Designing a minibinder against UPF0102 protein ACIAD1132

A tyrosine on a strand is the most distinctive residue of this site on UPF0102 protein ACIAD1132. The site also takes in a glutamine-containing loop and the face of a helix. No binding was measured here: every structure and outcome comes from a structure prediction model.

Target sequence: MPDMKPVQDIHAHHLGKWAENQALNILQANGFKLVIRNFHSRVGEIDLIVAKADELIFVEVKARTLGSYAAANEVLLVSQQRKIIKTAQYFLNRYPDYQQFYCRFDVICFDFPHKIAKTVQQDFSKLRYDQQWIENAFTL

Starting binder, 84 residues: MSFRFDFKDPEEFLEALALFISFFLFRRARGKRERRRRRRELREIFRSFREAERNRENPFSREQVRAFNLVFLEFLLEEAEDEQ

The binder begins with its helix 3 along the target's helix and loop, and its helix 2 beside the tyrosine, Y102. Each variant is built on the current lead, initially the starting design, and compared with it. All substitutions are in the binder.

Problem: What happens when E74K reverses a charge on helix 3?

Solution: Predicted affinity is about the same, and the substitution is not kept. E74 hydrogen-bonds to target Q89, whereas K74 finds no lasting partner. That bond appears dispensable here.

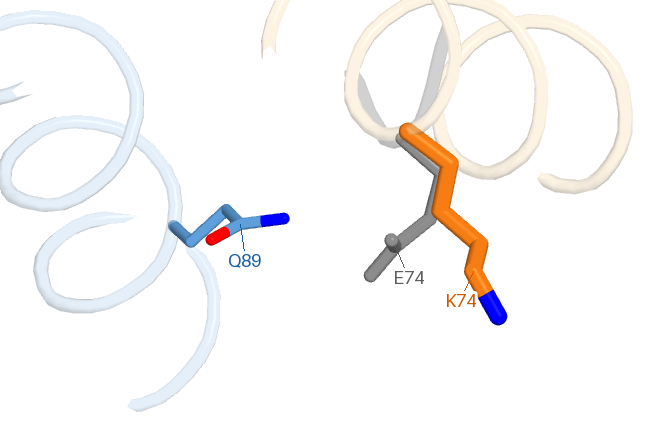
E74K beside target Q89, with the old side chain in gray, the new one in orange and the target in blue. Here and below, any dashes link polar atoms that lie close in one sampled model; the description keeps to bonds found in a majority of the models.

Problem: How does F49M, on helix 2, compare with the starting design?

Solution: The two come out level in the prediction, so F49 stays. Its ring rests against target Y102, while methionine makes no steady contact. A flexible, nonpolar side chain seems an adequate stand-in.

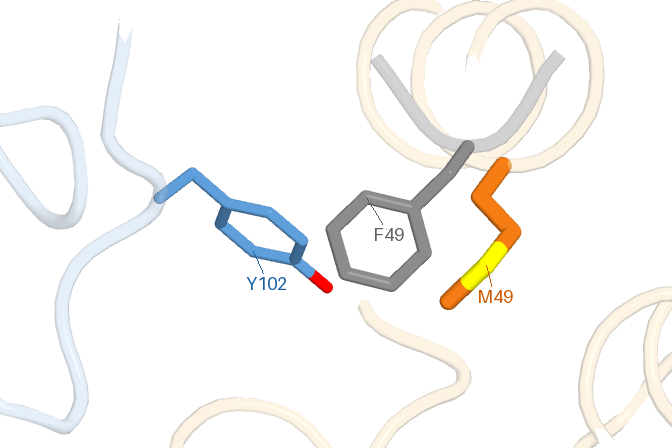
F49M beside target Y102.

Problem: What follows from combining R54F on helix 2 with R66N on helix 3?

Solution: Predicted affinity falls sharply, and both are dropped. The model cannot place this variant reliably. Binder R54 has no regular contact to lose, but R66 both hydrogen-bonds to and lies against target Q99. Asparagine may be too short to do the same, although the pairing leaves the cause open.

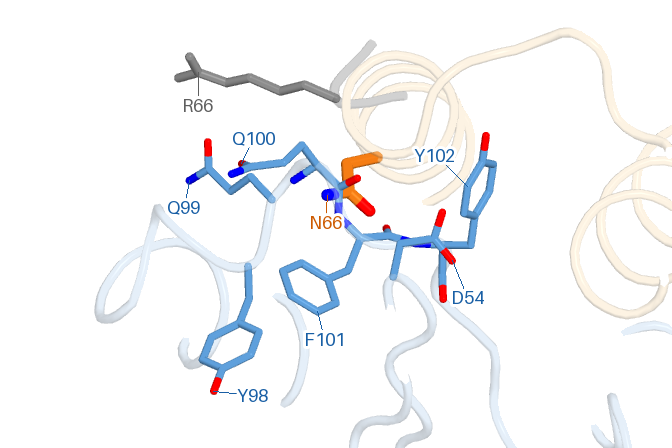
R66N, with the variant laid onto the earlier pose, near target Q99, Q100, F101 and Y102.

Problem: Does it matter if R54K on helix 2 is paired with R56W in the following loop?

Solution: The computed outcome hardly moves, and the lead is unchanged. Neither position engages the target consistently before or after, which may explain why even a bulky tryptophan is tolerated.

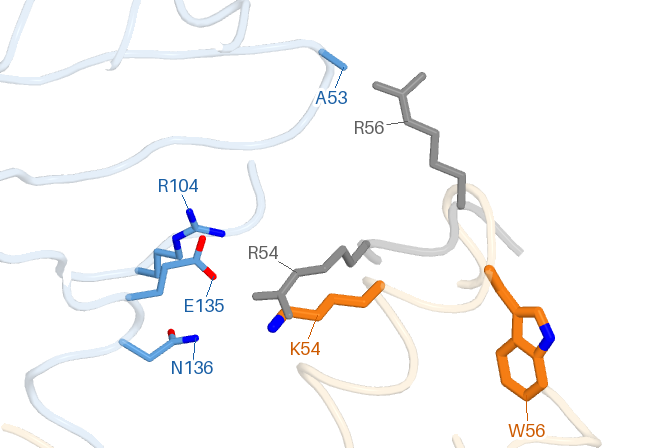
R54K and R56W near target A53, R104, E135 and N136.

Problem: What does N69Y do in the middle of helix 3?

Solution: This variant is predicted to bind far more weakly and is set aside. N69 hydrogen-bonds to the backbone of target Q99 and F101 and touches C103. With tyrosine, no dependable binding pose emerges. A small amide suits close approach to a backbone, and the large ring probably cannot reproduce that geometry.

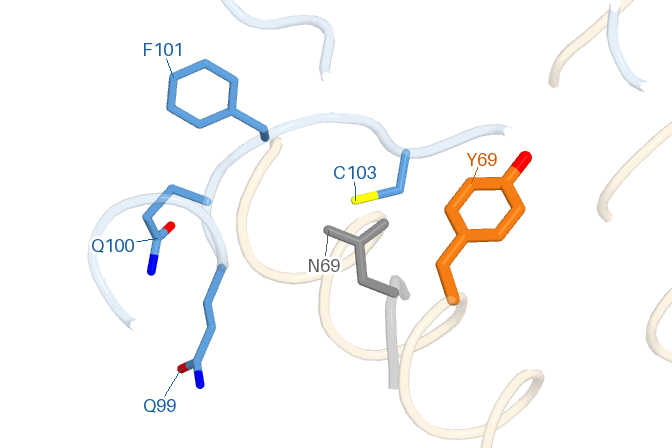
N69Y near target Q99, Q100, F101 and C103.

Problem: How does the binder respond to R50P on helix 2?

Solution: Predicted affinity rises, and this becomes the current lead. The hydrogen bond from R50 to the backbone of target C103 gives way to P50 packing against target Y102. Binder R43, R47 and R54 pick up contacts with target T139, N136 and D54 respectively, while binder E53 leaves Y102. Proline often disrupts helices, but here its ring may suit the aromatic surface and shift helix 2 usefully.

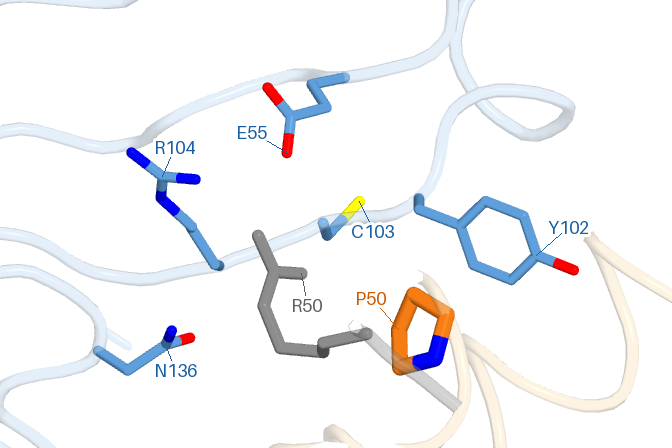
R50P near target Y102, C103 and R104.

Problem: What is the effect of L77E together with E81H, both on helix 3?

Solution: The pair underperforms badly in silico and is discarded. In the lead, L77 sits against target I85 and K86, and binder E81 against target R82. The variant has no convincing pose. Putting a charge against isoleucine could be costly, as could removing an acid beside arginine, and the two effects cannot be separated.

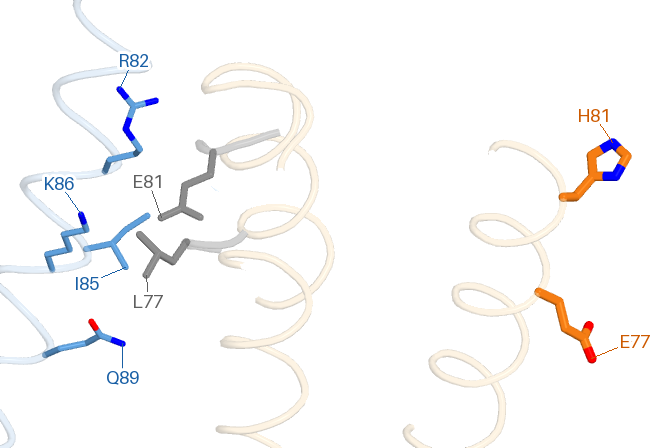
L77E and E81H, with the variant laid onto the earlier pose, near target R82, I85, K86 and Q89.

Problem: What comes of F72V, which puts a smaller nonpolar residue on helix 3?

Solution: It is computed to be strongly unfavorable, so the lead keeps F72. The phenylalanine leans on target T139, and with valine the binder's placement becomes uncertain. Lost packing or valine's modest helix preference could contribute, but one variant does not establish that a ring is required.

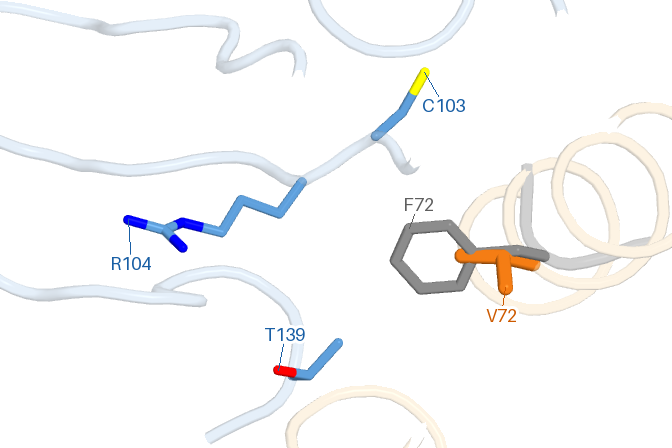
F72V near target C103, R104 and T139.

Problem: How do F68H and E81D fare together on helix 3?

Solution: They come out far ahead in the prediction, and both enter the lead. Binder E81 only packs against target R82, but D81 forms a salt bridge with it, perhaps because the shorter acid positions its charge better. H68 gives up the contact that F68 has with target Y102.

Elsewhere, binder M1 makes a backbone hydrogen bond to target N93 and touches Q99. The contacts of binder R43, R47 and R54 disappear, and binder E53 approaches the like-charged target D54. The salt bridge is a plausible source of the gain, but neither substitution is tested alone.

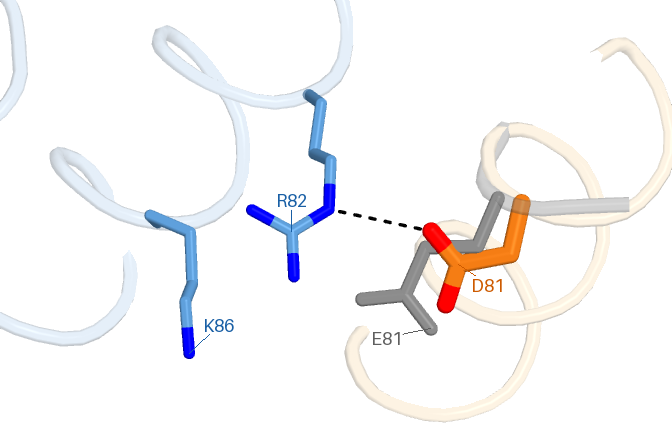
E81D near target R82 and K86.

Problem: What happens with V65L and E83K, toward opposite ends of helix 3?

Solution: Predicted affinity drops steeply, and neither is retained. V65 nestles against target Q100, F101 and Y102, and E83 touches target V78. The variant yields no trustworthy pose. Leucine may crowd the space that valine fills, though the charge reversal could also be responsible.

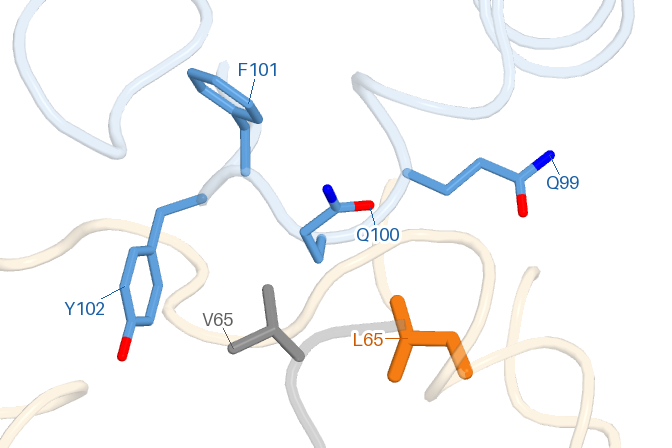
V65L, with the variant laid onto the earlier pose, near target Q99, Q100, F101 and Y102.

Problem: What about F72N combined with E83R, again on helix 3?

Solution: The variant is predicted to bind more tightly and takes over as the lead. N72 abandons the packing of F72 on target F105 and T139. R83 trades the contact with target V78 for a hydrogen bond to target Q81, a job suited to arginine's long reach. Binder M1 moves from target N93 and Q99 to Q89, binder F3 meets Q99, and binder L73 gains target A88.

The ring at 72 is evidently not essential in this setting, and the contacts do not explain why valine fared so differently. Credit belongs to the pair.

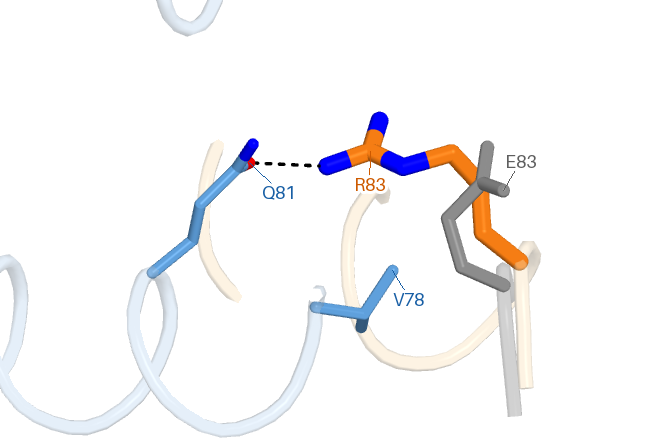
E83R near target V78 and Q81.

Problem: How does helix 2 take F46L plus F49Q?

Solution: This variant falls far behind in the prediction and is not carried forward. F46 has no stable target contact, while F49 lies on target Y102. After the substitutions, the model settles on no clear pose. A polar residue beside the tyrosine is one suspect, and altered packing within the binder is another.

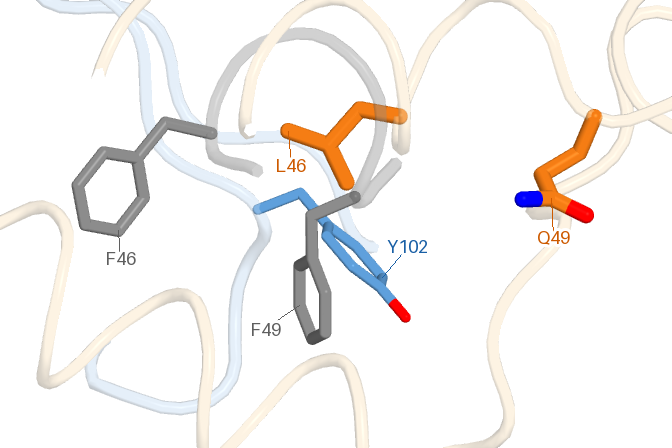
F46L and F49Q, with the variant laid onto the earlier pose, beside target Y102.

Problem: What results from the neighboring substitutions L73F and E74Q on helix 3?

Solution: Together they are computed to be highly unfavorable, and the lead stands. F73 keeps the leucine's contacts with target I85, A88, Q89 and F105 and adds L92 and C103. Binder N69 also gains a hydrogen bond to the C103 backbone. However, Q74 loses the bond to target Q89, binder M1 and F3 let go of Q89 and Q99, and binder R66 leaves target Q100.

Since E74K shed the same bond harmlessly in the starting design, the larger ring is the likelier cause, though it is not isolated. Touching more of the target need not mean fitting it better.

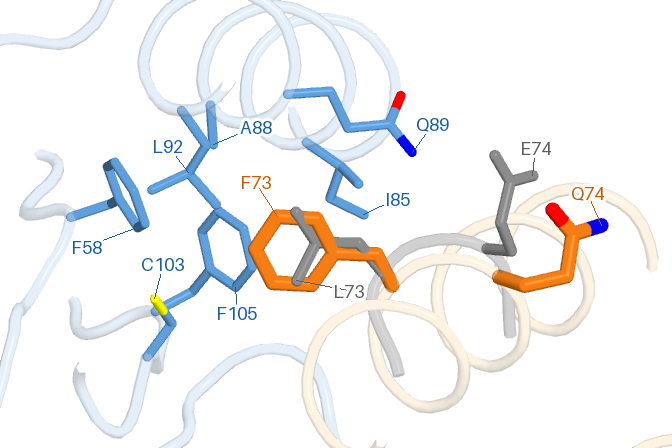
L73F and E74Q near target I85, A88, Q89, L92, C103 and F105.

Problem: What does F49Q do on its own?

Solution: Predicted affinity falls a long way, so F49 remains. The packing on target Y102 is replaced by an uncertain pose, showing that this substitution is damaging even without F46L. Given the earlier tolerance of methionine, nonpolar character may matter more than the ring itself.

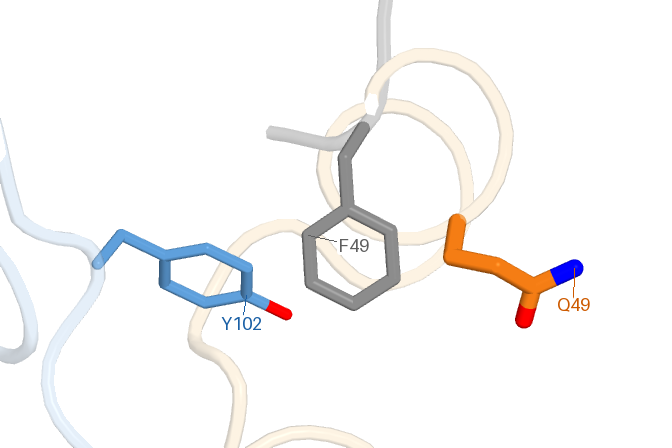
F49Q, with the variant laid onto the earlier pose, beside target Y102.

Problem: What is the consequence of R39A on helix 2?

Solution: The variant underperforms by a wide margin in silico and is dropped. R39 has no persistent target contact, yet with alanine the complex is no longer modelled with confidence. The contacts offer no explanation.

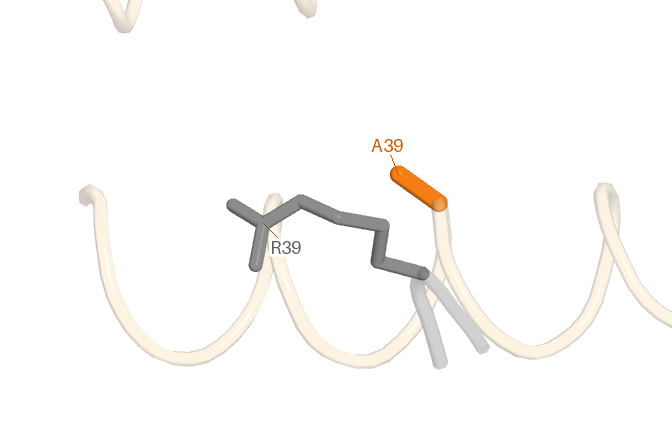
R39A, with no target residue close enough to be drawn.

Problem: How does F49H, which swaps one ring for another, perform?

Solution: It is predicted to bind much more weakly, and the lead is unchanged. Where F49 packs on target Y102, histidine leaves the binder without a reliable pose. Its ring is smaller and more polar, which fits a preference for nonpolar residues here, although methionine was tried in an earlier design.

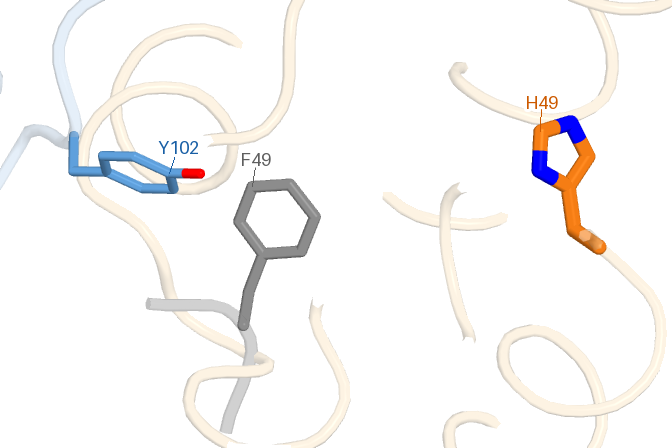
F49H, with the variant laid onto the earlier pose, beside target Y102.

The best design overall carries R50P, F68H, E81D, F72N and E83R. It comes out far ahead of the start in the prediction, with a confidently modelled interface.

Final sequence: MSFRFDFKDPEEFLEALALFISFFLFRRARGKRERRRRRRELREIFRSFPEAERNRENPFSREQVRAHNLVNLEFLLEEADDRQ

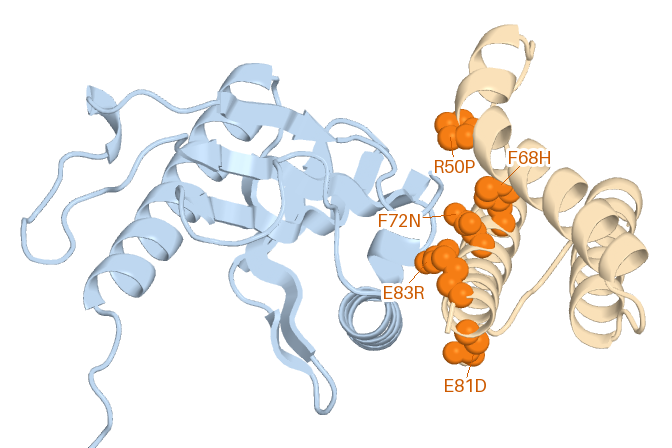
The whole final complex, with the target in pale blue, the binder in pale orange and side chains that differ from the start as orange spheres.

The predictions favor nonpolar cover for target Y102, supplied by binder F49, P50, F60 and V65. Along the target's Q99 to F101 loop, they favor a small amide at binder position 69 to bond with the backbone, with R66 reaching Q99. Binder leucines 73, 76 and 77 cover the patch around target I85 and F105. At the end of helix 3, the favored design offers aspartate 81 to target R82 and arginine 83 to target Q81, though each arrived with a second substitution.

The predictions disfavor glutamine or histidine at binder position 49, tyrosine at 69, valine at 72 and, for unclear reasons, alanine at 39. They also caution against more bulk at 65 or 73, a shorter side chain at 66 and a charge at 77, although those warnings rest only on paired substitutions.